# Side-chain recognition between a minibinder and a DUF7674 protein

The target is a DUF7674 domain-containing protein from Flavobacteriales.

Target sequence: MNHTEAIQEIIQVVPDSKAEFEEVYKTKNSFMVINVFTRQIRNLIRKGETTILIRSFDKMNDLYQKGDQALKNAVENVFVYSLDSLTYSCDNNYKNLIFSKMPTSLHQVYLRQIYKSGL

Starting binder sequence: SEEERKQRILKKLFKRLLKYVNIQRGHIRKYRRLMAAGASQKKIDEITRKIDEMQEKIEDTTNAFIETLQ

The two are predicted to dock like this:
């Protein structure tokens, strides 16, 4: 799965992202695609849109599993690195819910990043 | 070659991104400690500004990475 196919997959879960992908003339690579999707997820967390948020995590995992190496790298280096900044201001119950709904593969990437950094 | 130069730039940007993410994660850990301790709003605002400063650097580095990939 390349970045162009990933755009269509994201639109299925977050239809409002279609306008952003069309307006942002910069959807030329996997990092830009995942940067946009991560921003959409930040908004979903901020608004408390839990149902769409869970489906978005599942879609992000699909992109990670089925993506080419560039897309896999973008998921790890843009989305997963963002998890702490996405959730730090959430109350503990909501943060625990978010991490409990994180697909196992993405959660394992997060734990490896934390372990590797020595934090 | 142009591809070799591009890869060297991407490696440098990635190392910078990791540095900023790790600094921000440290600030977020401090934010969580301050919240749990019932710290003053002044202390909470100070660490929040540091988190936001690092977010700006992370976003700038990510955008530079995206531009270099082109």
């Amino acid at each position: 799965m390349n970045h162009t196919e990933a755009i269509q997959e994201i639109i299925q879960v977050v239809p409002d992202s279609k306008a952003e992908f069309e307006e942002v003339y910069k959807t030329k690579n996997s990092f830009m695609v995942i940067n946009v999707f991560t921003r959409q997820i930040r908004n979903l967390i901020r608004k408390g849109e839990t149902t769409i948020l869970i489906r978005s995590f599942d879609k992000m995992n699909d992109l990670y599993q089925k993506g080419d190496q560039a897309l896999k790298n973008a998921v790890e280096n843009v989305f997963v690195y963002s998890l702490d900044s996405l959730t730090y201001s959430c109350d503990n119950n909501y943060k625990n819910l978010i991490f409990s709904k994180m697909p196992t593969s993405l959660h394992q990437v997060y734990l490896r990043q934390i372990y590797k950094s020595g934090l | 070659s142009e591809e070799e130069r591009k890869q060297r730039i991407l490696k440098k940007l990635f190392k910078r991104l990791l540095k900023y993410v790790n600094i921000q994660r440290g600030h977020i850990r401090k934010y969580r400690r301050l919240m749990a301790a019932g710290a003053s709003q002044k202390k909470i605002d100070e660490i929040t500004r540091k988190i936001d400063e690092m977010q700006e650097k992370i976003e700038d580095t990510t955008n530079a990475f995206i531009e270099t990939l082109q």

Every structure here is predicted, and every outcome is inferred from those models without any measurement.

## Round 1: I28R

The binder mutation I28R ranks far below the starting design, which remains the baseline. I28, on the binder's first helix, lies against target D84, S85 and Y88. With arginine there, no reliable binding pose is predicted. Although D84 offers an opposite charge, the site probably cannot accommodate so long a side chain.

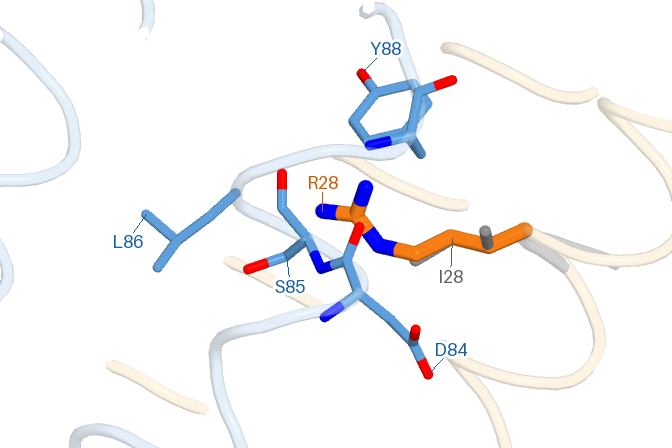
I28R overlaid on the baseline pose, with the old side chain gray, the new one orange, and target D84, S85, L86 and Y88 blue. Only one of the repeated predictions is pictured each time, with dashes for its possible hydrogen bonds; the discussion ignores those that don't recur across predictions.

## Round 2: Q55K

Q55K scores far below the baseline. The glutamine, on the binder's second helix, only grazes target R42 and S85, yet the lysine variant cannot be placed with confidence. Repulsion from R42 is a plausible cause: a position with little direct contact may still be sensitive to charge.

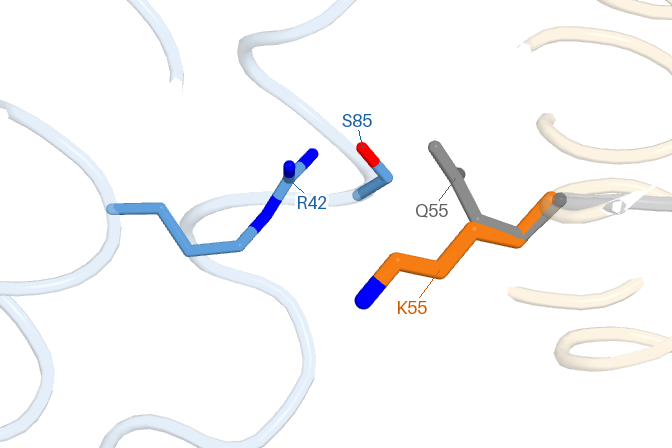
Q55K overlaid on the baseline pose, beside target R42 and S85.

## Round 3: R32D

With R32D the design ranks higher and becomes the baseline. R32, on the first helix, holds a positive charge near target K95, and aspartate turns that pairing into a salt bridge. Binder R29 loses its packing and hydrogen bond with target L119, but exchanging repulsion for attraction appears to outweigh this.

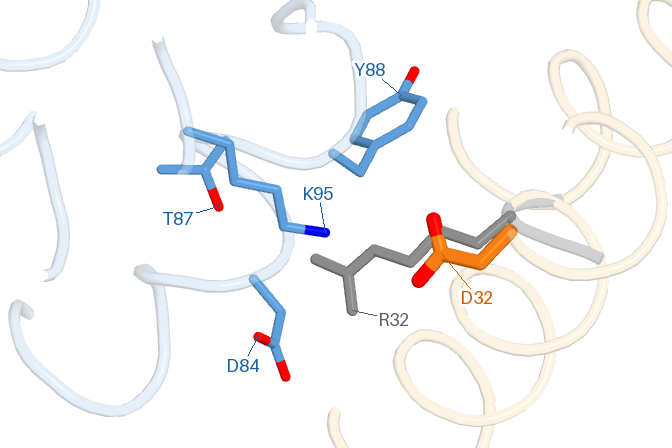
R32D with target D84, T87, Y88 and K95.

## Round 4: R25M+I28T

R25M+I28T ranks far lower. In the baseline, binder R25 forms a salt bridge with target D84, hydrogen-bonds to Q113 and rests against I114 and L119. Methionine cannot reproduce that polar bonding, while threonine offers less nonpolar surface to target D84, S85 and Y88. The variant has no dependable pose, and this round alone cannot divide the blame.

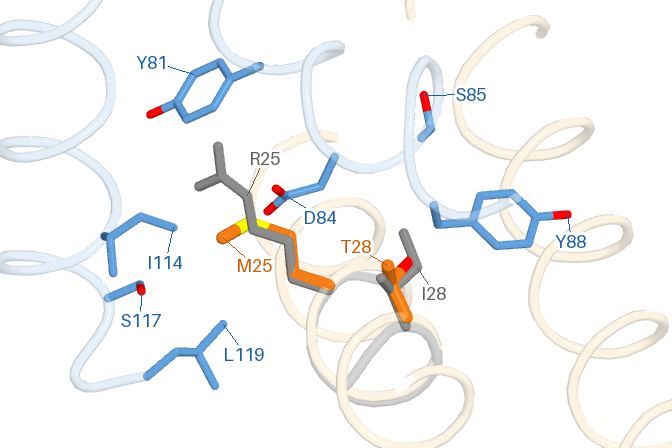
R25M+I28T overlaid on the baseline pose, among target Y81, D84, S85, Y88, I114 and L119.

## Round 5: I66F

I66F falls far below the baseline in rank. On the second helix, I66 fits against target F31, M32 and N35, whereas the phenylalanine variant yields no trustworthy complex. Both side chains are hydrophobic, so the likely problem is the size and shape of the rigid ring.

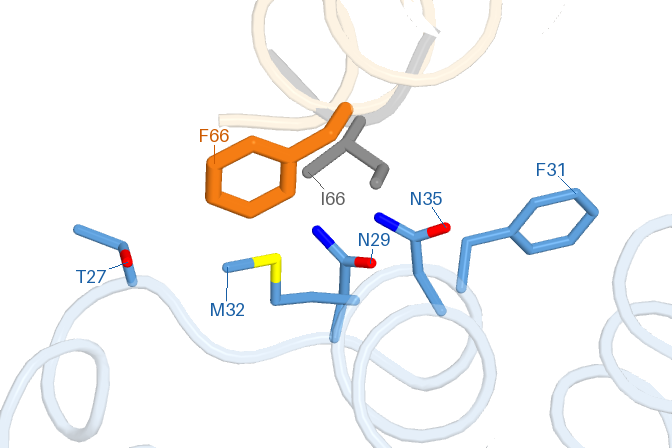
I66F overlaid on the baseline pose, near target N29, F31, M32 and N35.

## Round 6: L18K

L18K scores far above the baseline and is carried forward with R32D. This first-helix position touches target Y81 as either leucine or lysine, whose methylene groups can also lie along an aromatic ring. Neighbouring binder L17 now reaches Y81 too. A small shift in how the helix sits may help, though the contacts do not fully explain so large a gain.

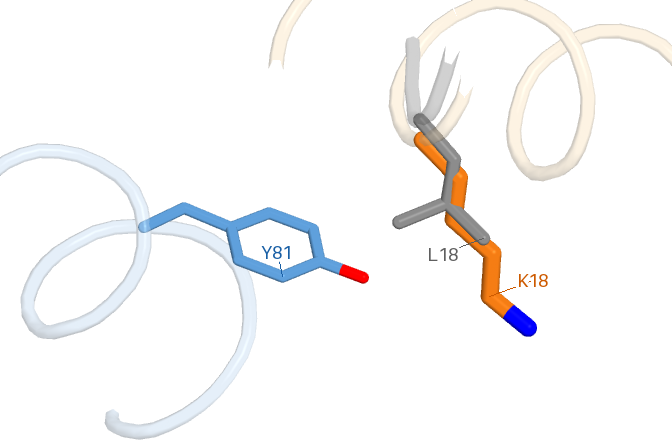
L18K beside target Y81.

## Round 7: R25K

The R25K variant ranks far lower. Baseline R25 now hydrogen-bonds to the backbone of target V80 as well as to Q113, pairs with D84, and lies against Y81, I114 and L119. Lysine keeps the charge, but its variant has no reliable pose. A single ammonium group probably cannot span the partners reached by arginine's broad, flat guanidinium.

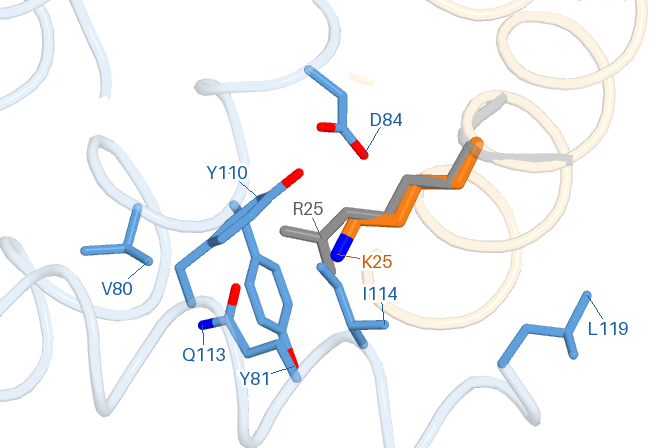
R25K among target V80, Y81, D84, Q113, I114 and L119.

## Round 8: R25H

R25H also scores far below the baseline. The arginine's links to target V80, D84 and Q113 give way to an uncertain placement of the binder. Histidine is shorter and mostly uncharged at neutral pH, so it presumably lacks both the reach and the charge for this site.

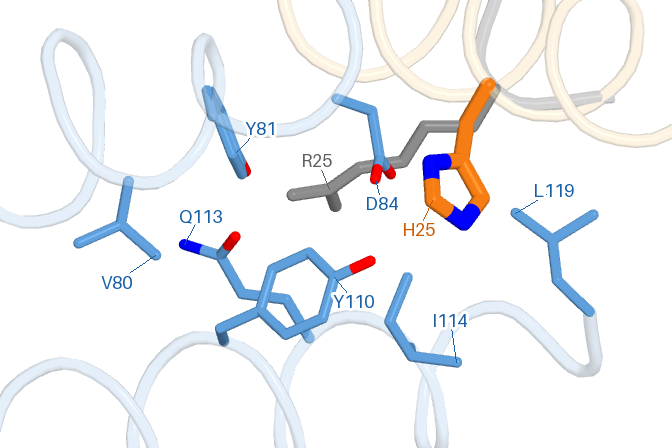
R25H overlaid on the baseline pose, among target V80, Y81, D84, Q113, I114 and L119.

## Round 9: G26R+F65I

G26R+F65I ranks higher, and both mutations join the baseline. On the first helix, G26 scarcely reaches target L119, while arginine supplies a side chain that lies against it. On the second, isoleucine keeps the contact of F65 with target F31, and binder F14 now meets that ring too, perhaps because there is more room. Either mutation, or both, could account for the gain.

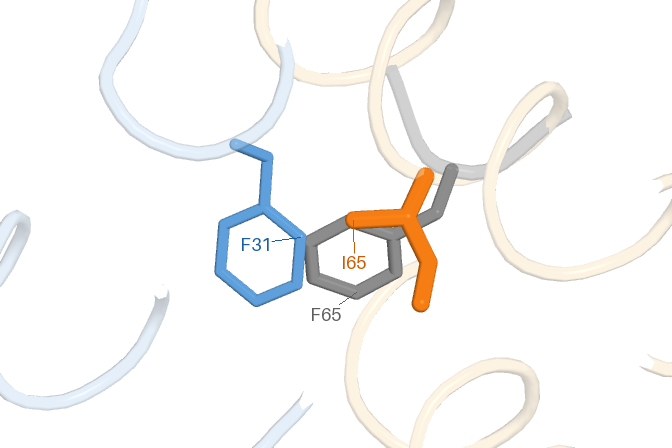
F65I beside target F31.

## Round 10: R26I+I65W

The pair R26I+I65W scores far below the new baseline. Isoleucine gives up most of the contact with target L119. Tryptophan still meets target F31, but binder L17 leaves target Y81, and binder I66 loses its backbone hydrogen bond to target N29 and its packing with N35. These scattered losses suggest that the bulky indole displaces its surroundings, although neither mutation is tested alone.

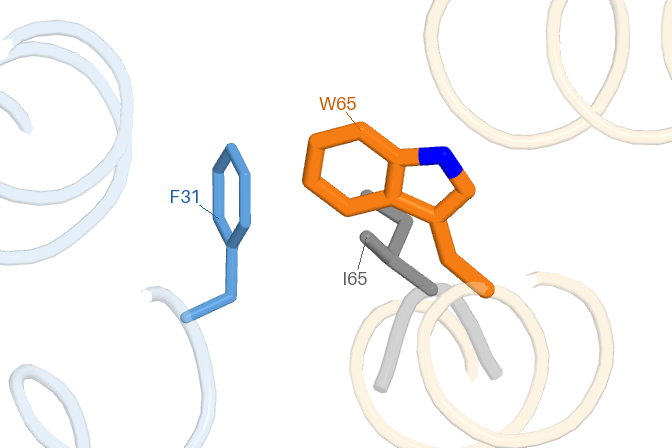
I65W beside target F31.

## Round 11: R25Y+D52I

With R25Y+D52I the design ranks far lower. Tyrosine still lies against target D84, I114 and L119, but the arginine's salt bridge and hydrogen bonds vanish. Binder R29 also loses its salt bridge to target D84 and its hydrogen bond to Y110. Position 52, on the second helix, only brushes target Y88 before and after. Rounds 7 and 8 make the loss of R25 the likelier cause, without clearing D52I.

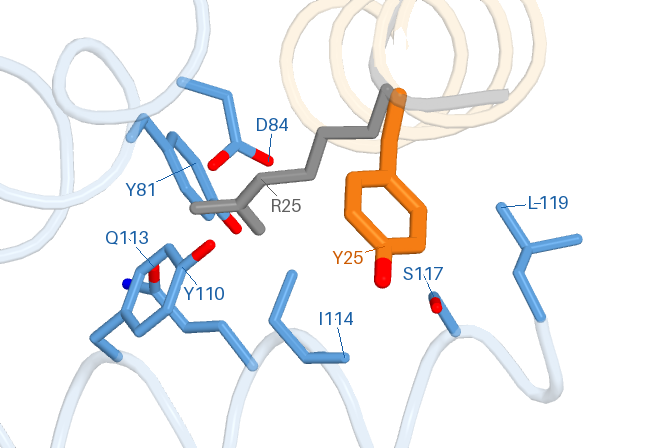
R25Y among target Y81, D84, Y110, Q113, I114 and L119.

## Round 12: I28T

I28T ranks about level with the baseline, which keeps I28. Threonine, branched at the beta carbon like isoleucine, holds on to target D84 and Y88 but not S85, and binder R25 gains contact with target Y110. This tolerance points to R25M as the main liability in round 4, though the baseline has since changed.

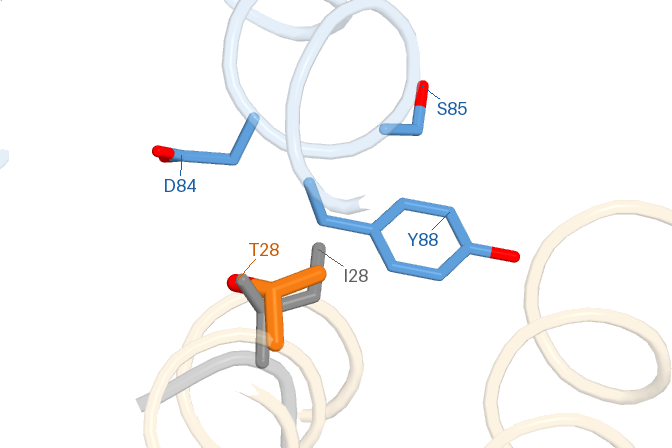
I28T with target D84, S85 and Y88.

## Round 13: I28S

I28S scores below the baseline. Where isoleucine fills the space by target D84, S85 and Y88, serine just skims D84 and Y88. Binder R25 again gains target Y110, while binder I66 loses target N35. Serine lacks threonine's methyl group, so the comparison suggests that some nonpolar bulk is needed here.

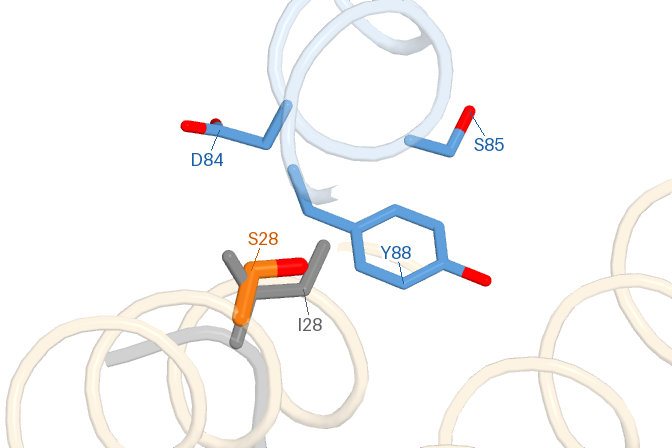
I28S with target D84, S85 and Y88.

## Round 14: I65L

I65L leaves the ranking essentially unchanged and is not kept. Leucine makes only faint contact with target F31, on which isoleucine rests, and the binder's terminal Q70 parts from target T27. Neither contact seems to need to be close.

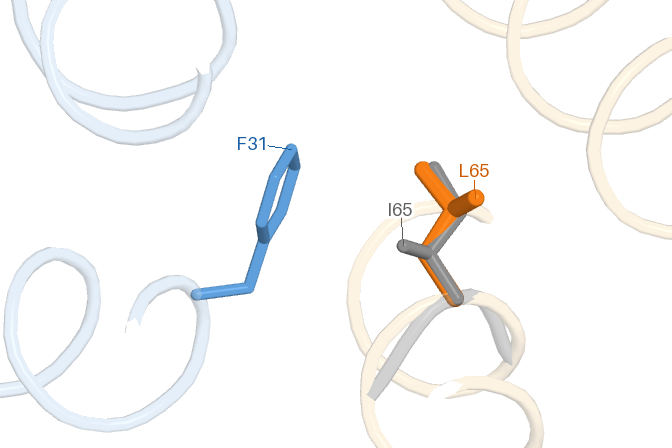
I65L beside target F31.

## Round 15: Y31W+L69D

Y31W+L69D scores on a par with the baseline, which stands. On the first helix, tryptophan keeps the tyrosine's contact with target Y88 and extends to S89. Near the end of the second, aspartate gives up leucine's packing with target N29 and F31, retaining a slight touch on N29. Binder R25 also loses target Y81. The mutations may each be neutral, or they may cancel.

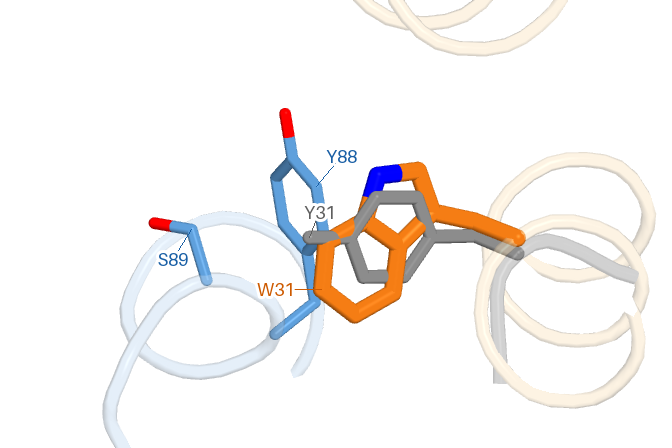
Y31W beside target Y88 and S89.

## Round 16: I65T

The I65T variant roughly ties with the baseline, so I65 stays. Threonine lies against target F31 as isoleucine does. A small branched side chain appears sufficient here, even with a hydroxyl group.

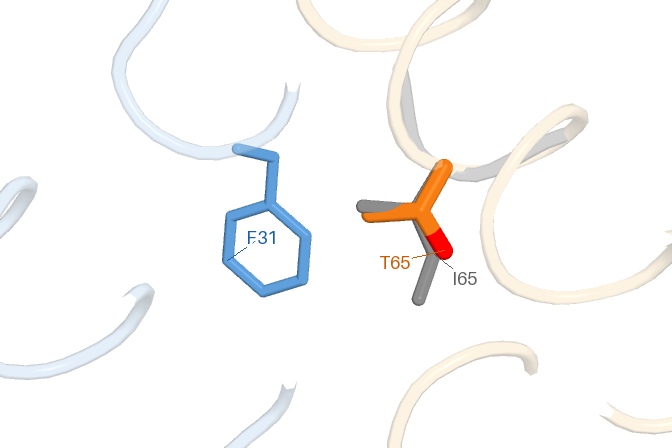
I65T beside target F31.

## Round 17: L69N

L69N makes no clear difference to the ranking and is not adopted. Asparagine keeps only marginal contact with leucine's partners, target N29 and F31, and binder R29 loses its hydrogen bond to target Y110. Together with round 15, this suggests that hydrophobic packing at position 69 contributes little.

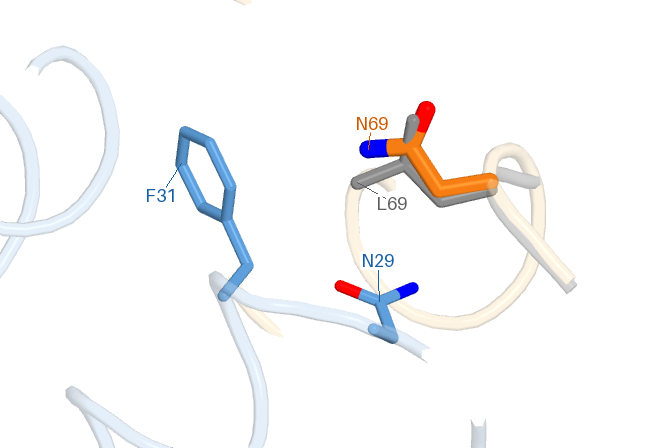
L69N beside target N29 and F31.

## Round 18: L17Q+V21L

L17Q+V21L ranks far below the baseline. L17 and V21, a turn apart on the first helix, both lie against target Y81. Glutamine leaves that ring and only grazes target N77, while L21 stays on it and binder K18 moves into closer contact. Binder R25 loses its hydrogen bond to the target V80 backbone, and binder Q70 leaves target T27. Lost hydrophobic cover at 17, added bulk at 21, or both may unseat the helix.

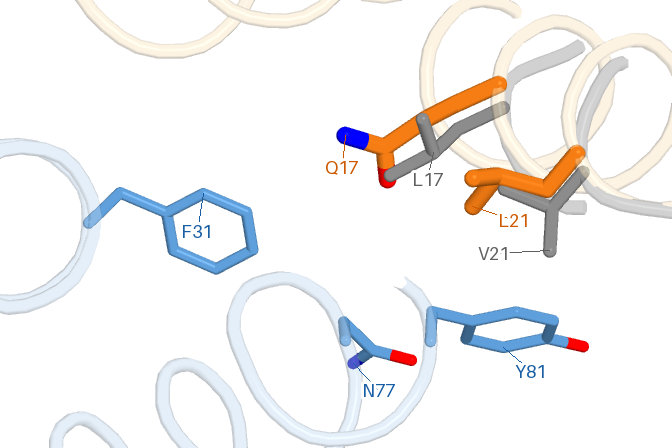
L17Q+V21L with target F31, N77 and Y81.

## Round 19: K18Q

K18Q scores about the same as the baseline, which keeps K18. By this stage lysine only brushes target Y81, and glutamine does likewise. Positive charge thus seems unnecessary here, and the gain in round 6 may owe more to replacing leucine with a polar residue at the interface's edge.

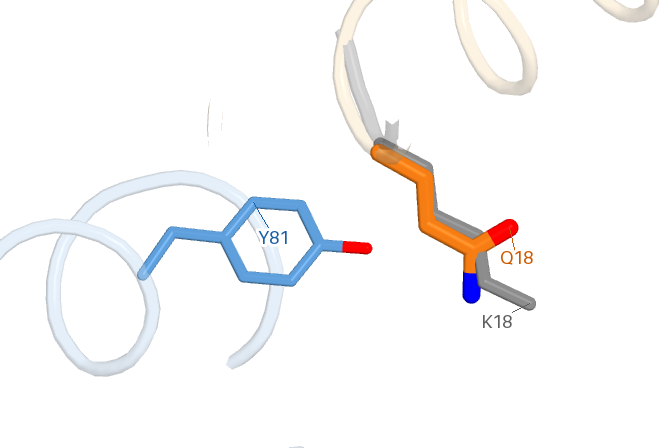
K18Q beside target Y81.

## The final design and what the target favors

The best design is the baseline set in round 9, L18K+G26R+R32D+F65I. It ranks far above the start, and its interface is predicted with confidence.

Final binder sequence: SEEERKQRILKKLFKRLKKYVNIQRRHIRKYDRLMAAGASQKKIDEITRKIDEMQEKIEDTTNAIIETLQ

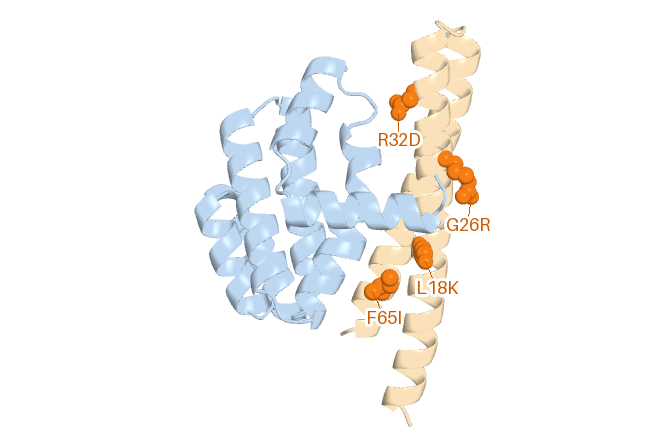
The final complex, with the target pale blue, the binder pale orange and the side chains that differ from the start as orange spheres.

Above all, the predictions favor arginine at binder position 25, where it joins target D84, Q113 and the V80 backbone while lying against Y81, I114 and L119. Every variant lacking it ranks far lower, even with lysine. They also favor complementary charges nearby: binder R29 pairs with target D84, aspartate at 32 suits target K95, and lysine at 55, near target R42, is best avoided.

Around the target's aromatic rings, the models prefer moderately sized side chains. Target Y88 is served by isoleucine or threonine at binder position 28, where serine appears too small and arginine too long. Target Y81 is covered by binder L17 and V21, best kept together, with lysine or glutamine at 18. Target F31 takes binder F14 and I66, and phenylalanine at 66 should be avoided.

Binder position 65 accepts isoleucine, leucine or threonine. The top-ranked designs combine such a residue with R26 against target L119, though the separate benefits are unresolved. Position 69 tolerates a polar residue, so the predictions leave more freedom at this end of the second helix than around R25.